The binder covers a surface of a DUF4252 domain-containing protein from Flavobacteriaceae that is made up of beta strands, neighbouring loops and a short helix. Hydrophobic side chains fill its middle, with polar and charged groups around the edge. The binder is a helical minibinder of 92 residues, and its fourth helix makes most of the contact.

Target sequence: MKYLFTIILLGISTISFSQLNWTYEKVQKKYGIENITQNKAEEKLFQVKALNETESIKFTYNLENIVDIIEIESSKPISNDRFHKLARELNPKFKLTSTAEAKTSNFYYDSKNQLLNVKVYKTIKKSELHKIFFIADPGVIAALIPDIANWK

Starting binder sequence: SIEEELREMIDELFEDVAEEYGMSEEQEEEIYRLLEELVKAGNKKAKSEVQEKITEALKKFGFSDKEVREQVPELSLIAFLYHQKKAELEAQ

Co-folded model of the target and the binder:
Amino acid sequence: MKYLFTIILLGISTISFSQLNWTYEKVQKKYGIENITQNKAEEKLFQVKALNETESIKFTYNLENIVDIIEIESSKPISNDRFHKLARELNPKFKLTSTAEAKTSNFYYDSKNQLLNVKVYKTIKKSELHKIFFIADPGVIAALIPDIANWK
Amino acid sequence: SIEEELREMIDELFEDVAEEYGMSEEQEEEIYRLLEELVKAGNKKAKSEVQEKITEALKKFGFSDKEVREQVPELSLIAFLYHQKKAELEAQ
């Protein structure tokens, strides 16, 4: 029994956890449990909730039921103040440590915490922020950024 | 259709870019086909190979090395968003 408990604790400590630190229970407590769905192709759970008349939030869970991707989408522009409020609440480890600026999106990678934030704008003018990602899934980060090892 | 949705996203993304670099409609179609190929890639190796093709195409179109490194992630994000949207629609 003692060895089994030790093995379980060591297994838990070696499991890759999302740095977003949102468990299913934490999301459930704050946003409720409605609209939980399984992505059959990827065998992952996700949940979509309306935040207000214009904004929705999507939580994607890893296989340990920890949130590893958060997506906010809005039909109206998201202000800088709104973005920072969302980041403080949803991704408190968020740090602007590196930047890549594509035509309609900006990428902010924190290599220390393995966190990727993305701002997606409607147009090349970058005046209308309409989508935000907070990503802690290492596989998704590597798939988006093939040259991630050089991002500092 | 899927192809029409990707085409619209590409057109929105590259309209100003195409004008700035003098890209032809044929060059824009090449990016569309490569994005479709990226969406269909079933494993990490296949995705990486397509991203290399996108990199080379952008270099041919006159993007600097820095611009290519920044644009490939955005194009990859389009493919990722497509998969996420498809999964959401199938779950409903």

All structures here are models, so every effect on binding is a prediction, not a measurement. Each variant is compared with the baseline, the best design up to that point.

## Variant 1

Mutating binder Asp16 to Asn and Leu77 to Lys is predicted to destabilize the complex severely. In the baseline, Asp16 rests against target Ile124, and Leu77 lies on target Phe133 and Leu144. The variant cannot be placed reliably on the target, so its contacts are unknown. Burying a charge in that hydrophobic patch is the likely problem, though the mutations are not tested separately. The starting design remains the baseline.

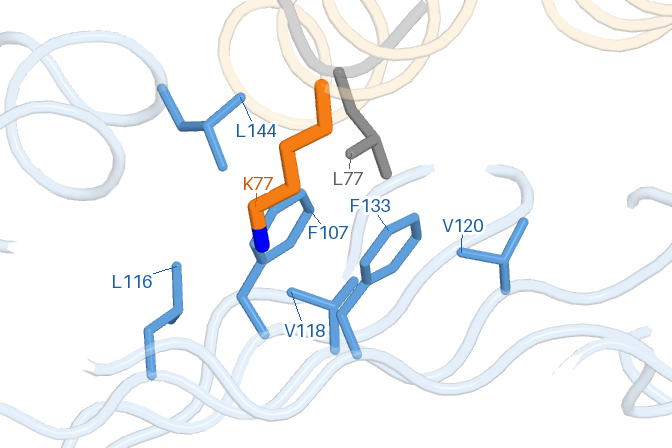
Leu77 to Lys, laid onto the earlier pose near target Phe107, Phe133 and Leu144, with the old side chain gray, the new one orange and target residues blue. Throughout, dashed lines are the polar contacts of just the one model drawn; the description keeps to bonds found in a majority of the models.

## Variant 2

Glu70 to Ala with Glu74 to Lys is expected to hurt. Both sit in helix 4 and face the target's Ala100 to Ser105 stretch. Glu70 hydrogen-bonds to the backbone of Glu101, while Glu74 bonds to the backbones and hydroxyls of Thr104 and Ser105. Those bonds disappear and the binder shifts. Lysine cannot accept hydrogen bonds as a carboxylate does, and here it brings a positive charge near target Lys126. Neither mutation is kept.

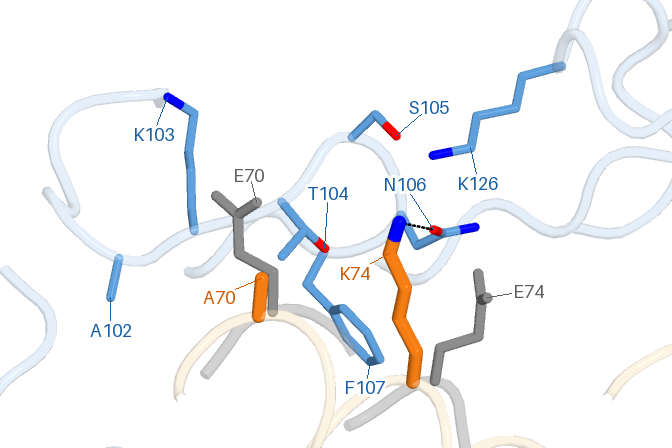
Glu74 to Lys and Glu70 to Ala, with target Ala102 through Phe107 and Lys126.

## Variant 3

Shortening two side chains, Gln51 to Asn and Glu74 to Asp, is predicted to destabilize the complex. Gln51, in helix 3, hydrogen-bonds to the backbone of target Ala143, whereas Asn keeps only the contact with Pro146. Asp74 bonds to target Lys103 and Thr104 but loses Ser105. With the functional groups unchanged, reach seems to matter at one or both positions. The baseline stands.

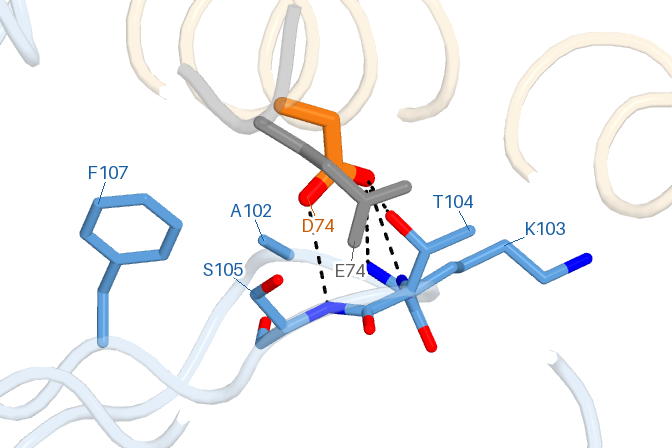
Glu74 to Asp beside target Lys103, Thr104 and Ser105.

## Variant 4

Gln51 to Met and Ala87 to Leu together are expected to hurt badly. Methionine has roughly glutamine's length but no amide, and it only grazes target Ala143 and Pro146. Leu87, late in helix 4, meets target Asn39 just as alanine does, so its bulk finds no new partner. Binder Ser76 picks up a bond to the Ala143 backbone, while Pro73 loses target Trp151. The pair is dropped.

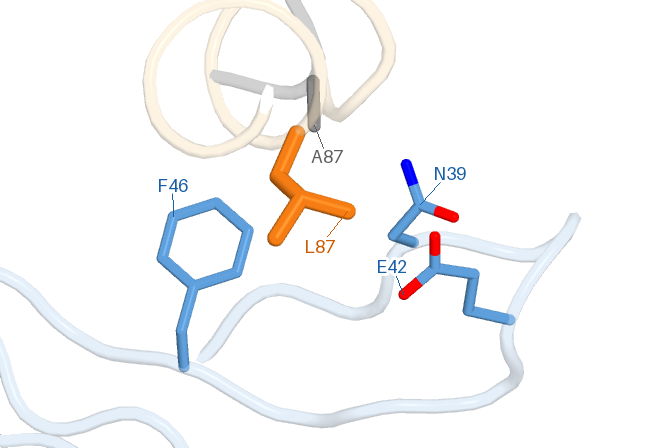
Ala87 to Leu near target Asn39, Glu42 and Phe46.

## Variant 5

With Gln51 to Val and Arg69 to Leu, the complex is predicted to be strongly destabilized. Valine touches target Pro146 but cannot supply the side-chain bond to Ala143. Position 69, in helix 4, makes only marginal contact before and after, with leucine now near the charged target Asp147. Binder Gln71 also loses its bond to the target Lys103 backbone. The baseline is unchanged.

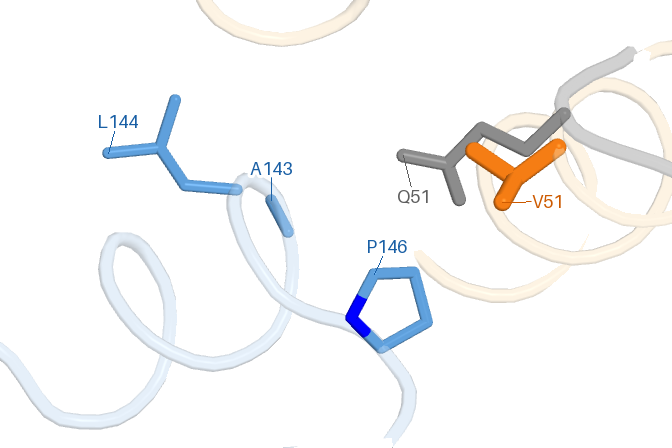
Gln51 to Val next to target Ala143, Leu144 and Pro146.

## Variant 6

In helix 1, Leu13 to Tyr and Glu20 to Ala are expected to help. Leu13 leans on target Thr104, whereas the longer, polar tyrosine hydrogen-bonds to His130. Glu20 hardly meets the target, but Ala20 nestles against Lys103 and Ile124, and its backbone bonds to Lys103. Binder Tyr21 takes over from Gln71 in bonding to the Lys103 backbone. The small alanine may let the helix sit closer, although either mutation could account for the gain. This variant becomes the baseline.

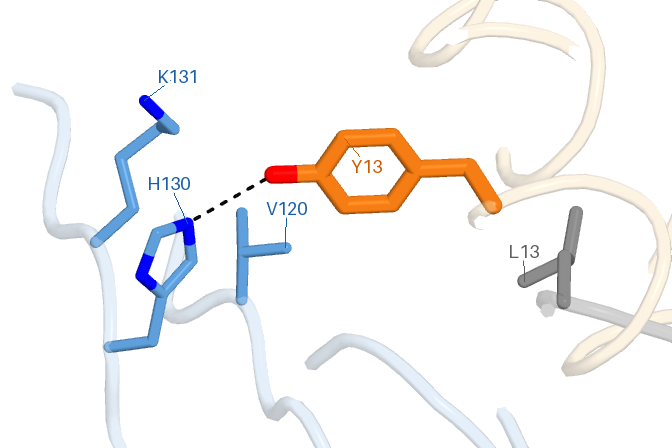
Leu13 to Tyr near target Val120, His130 and Lys131, with the old binder laid onto the new pose.

## Variant 7

Leu77 to Phe plus Leu81 to Met is predicted to leave stability about the same. In the middle of helix 4, Phe77 keeps leucine's contacts with target Phe107, Val118 and Leu144 and extends to Val120, Phe133 and Ile135. Met81 stays on Phe133 and trades Lys131 for Val120. Meanwhile binder Glu74 loses its bond to the Ser105 side chain and Val72 leaves target Pro146, which may offset the extra packing. Both leucines stay.

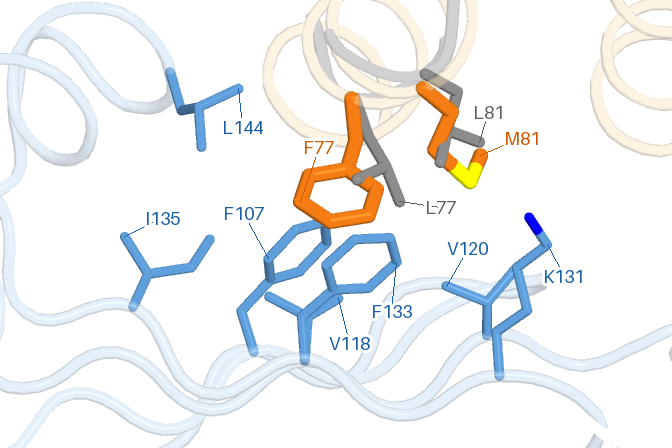
Leu77 to Phe and Leu81 to Met over target Phe107, Val118, Val120, Phe133 and Leu144.

## Variant 8

Lys44 to Leu and Pro73 to Met are predicted to stabilize the complex. Lys44, in helix 3, has no lasting partner, while leucine covers target Ala142 and Ala143. Pro73 touches only Phe107 in this baseline, but methionine also reaches Ala100, Ile145 and Trp151. Binder Arg69 gains a salt bridge to target Asp147, and Glu74 gives up its bond to the Ser105 backbone. Fuller burial of hydrophobic surface plausibly explains the gain. Both mutations enter the baseline.

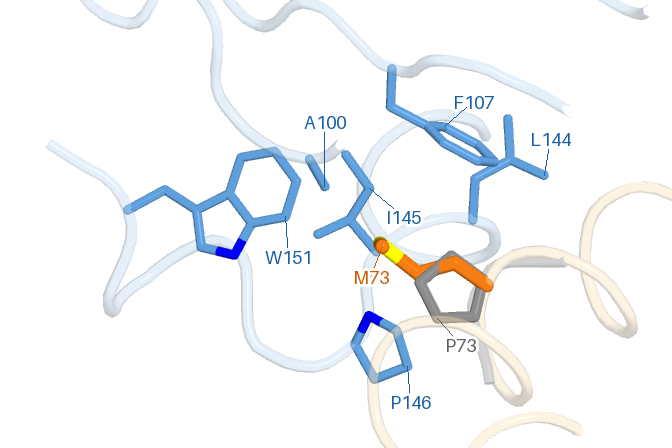
Pro73 to Met among target Ala100, Phe107, Ile145 and Trp151.

## Variant 9

Asp16 to Met with Leu81 to Ile is expected to make little difference. Asp16 now only skims the target, and methionine settles against Thr104, Lys122 and Thr123. Ile81 keeps leucine's partners, target Lys131 and Phe133. The added contact with polar loop residues seems to be worth little, and the baseline is retained.

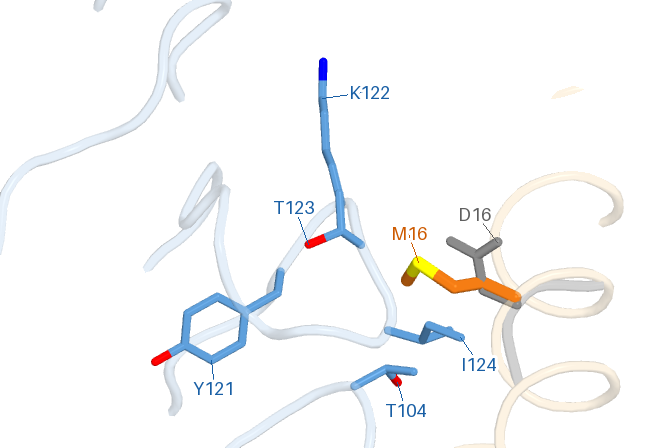
Asp16 to Met alongside target Thr104, Lys122, Thr123 and Ile124.

## Variant 10

Changing Gln51 to Leu and Arg69 to Asn is expected to hurt. Leucine loses the bond to the target Ala143 backbone and scarcely reaches Pro146. The short, neutral Asn69 cannot keep the salt bridge to Asp147, and binder Leu44 slips off target Ala142. Every replacement of Gln51 so far removes the same hydrogen bond, which suggests that it matters, though each comes with a second mutation. Neither change carries forward.

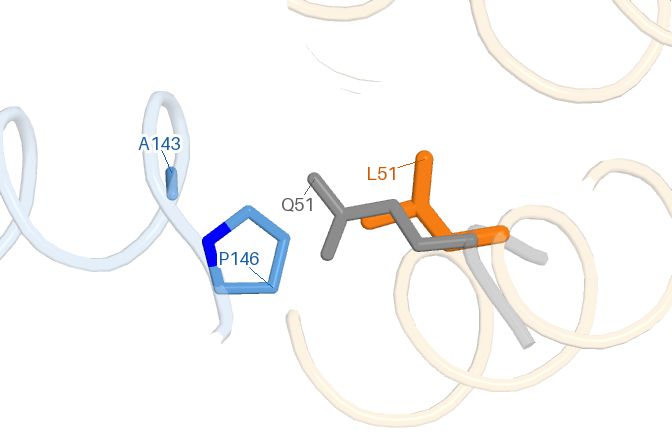
Gln51 to Leu facing target Ala143 and Pro146.

## Variant 11

A large destabilization is predicted for Arg69 to Gln with Glu74 to Arg. Gln69 turns the salt bridge with target Asp147 into a hydrogen bond. Arg74 holds no stable contact, abandoning glutamate's bonds to Lys103, Thr104 and Ser105, and binder Ala20 comes away from target Lys103 and Ile124. Like lysine, arginine appears poorly matched to a loop that offers hydrogen-bond donors. The baseline holds.

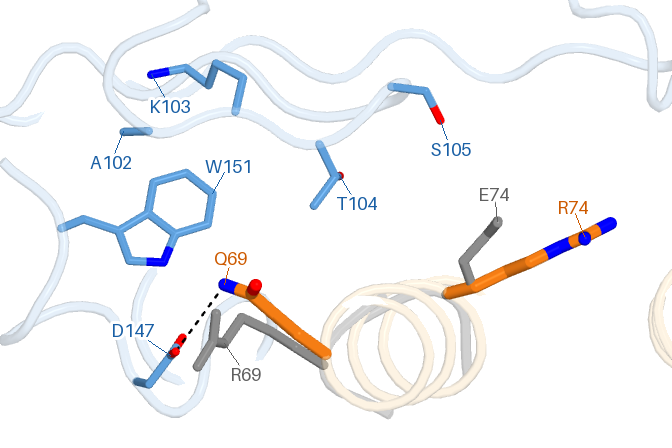
Glu74 to Arg and Arg69 to Gln, with target Lys103, Thr104, Ser105 and Asp147.

## Variant 12

Ala20 to Pro and Met73 to Tyr are expected to hurt greatly. Proline, which tends to distort helices, loses alanine's backbone bond to target Lys103 and its contact with Ile124. Tyr73 keeps Phe107, Ile145 and Trp151 and bonds to Ser105, but leaves Ala100. The binder's Tyr21 hydrogen bond, Arg69 salt bridge and Val72 contact all vanish, so either residue may be disturbing the fit. The variant is set aside.

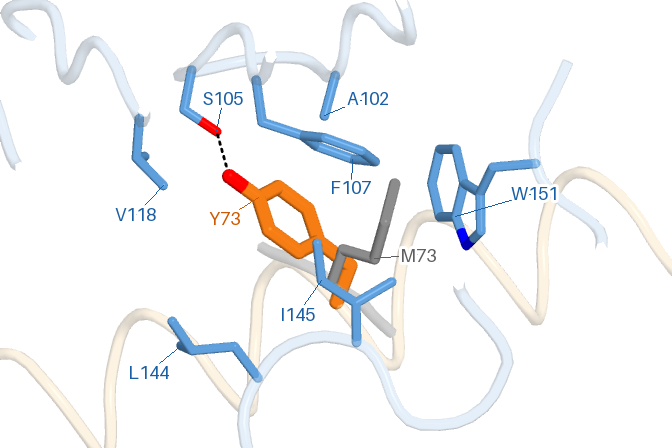
Met73 to Tyr amid target Ser105, Phe107, Ile145 and Trp151.

## Variant 13

The pair Glu74 to Phe and Glu88 to Ala is predicted to destabilize the complex. Phe74 lies against target Thr104, Asn106 and Ile124, but its ring cannot replace the carboxylate's hydrogen bonds. Near the end of helix 4, Ala88 gives up the salt bridge to target Lys58 and the contact with Phe46. It also removes a like-charge pairing with target Glu71, apparently too little compensation. Both glutamates remain.

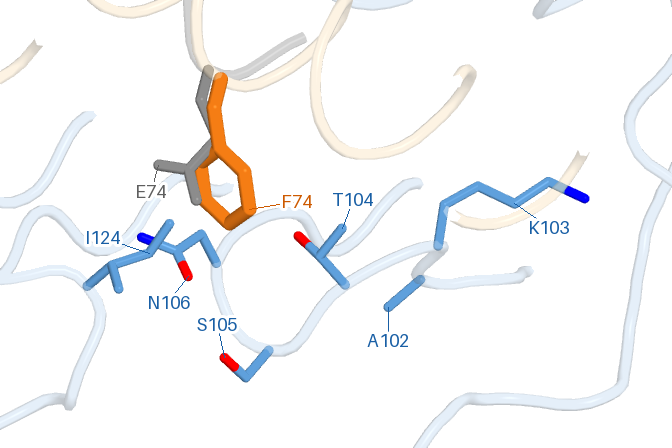
Glu74 to Phe by target Thr104, Ser105, Asn106 and Ile124.

## Variant 14

Tyr21 to Phe alongside Met73 to Phe is expected to hurt substantially. Without the hydroxyl, Phe21 still touches target Lys103 but no longer bonds to its backbone. Phe73 exchanges target Ala100 for Leu144, and binder Arg69 and Val72 lose their partners, as they do with Tyr73. A rigid ring may fit here less well than flexible methionine, but both aromatic variants also lack the Tyr21 bond. The baseline is kept.

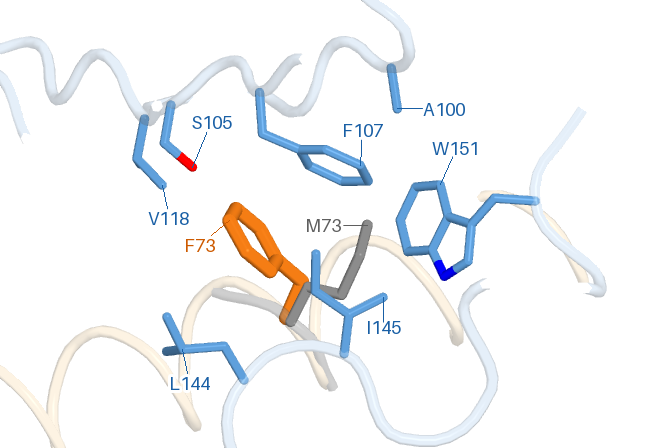
Met73 to Phe near target Ala100, Phe107, Leu144, Ile145 and Trp151.

## Variant 15

For Leu44 to Asn with Leu81 to Phe, no clear change in stability is predicted. Asn44 swaps contact with target Ala142 and Ala143 for a hydrogen bond to the Gly139 backbone. Phe81 keeps target Lys131 and Phe133 and adds Val120. Both positions seem tolerant, unless their effects cancel. Neither mutation is adopted.

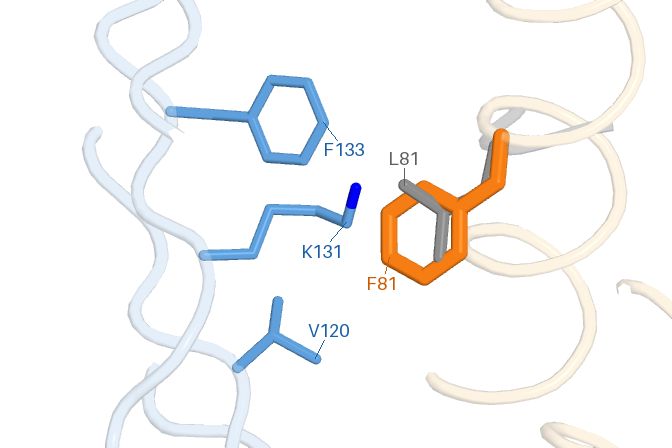
Leu81 to Phe against target Val120, Lys131 and Phe133.

## The resulting design

The best design is variant 8, which carries Leu13 to Tyr, Glu20 to Ala, Lys44 to Leu and Pro73 to Met. Its complex is predicted to be far more stable than the starting one, and the interface is modelled with confidence.

Final binder sequence: SIEEELREMIDEYFEDVAEAYGMSEEQEEEIYRLLEELVKAGNLKAKSEVQEKITEALKKFGFSDKEVREQVMELSLIAFLYHQKKAELEAQ

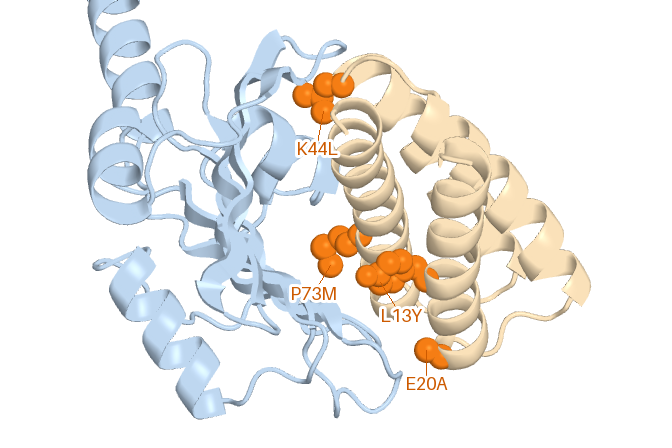
The whole final complex, with the target pale blue, the binder pale orange and side chains that differ from the start as orange spheres.

## What this target wants

The predictions favor a hydrophobic face on helix 4, with binder Met73, Leu77, Phe80 and Leu81 covering the patch around target Phe107, Phe133, Leu144 and Ile145. Position 81 appears to accept several hydrophobic side chains, and position 77 a phenylalanine, without clear gain.

Around this core they favor polar groups of the right length and charge: binder Glu74 for the target's Lys103 to Ser105 loop, Gln51 for the Ala143 backbone, Arg69 for Asp147 and Glu88 for Lys58. In helix 1, the preferred arrangement is Tyr13 toward target His130, with a small Ala20 and the hydroxyl of Tyr21 at Lys103. Positions 16 and 44 look more forgiving.

Because the mutations come in pairs, each single preference is an inference. The predictions argue against a charge at 77, aromatic rings at 73, proline at 20, and any replacement of Glu74 or Gln51 that sacrifices their hydrogen bonds.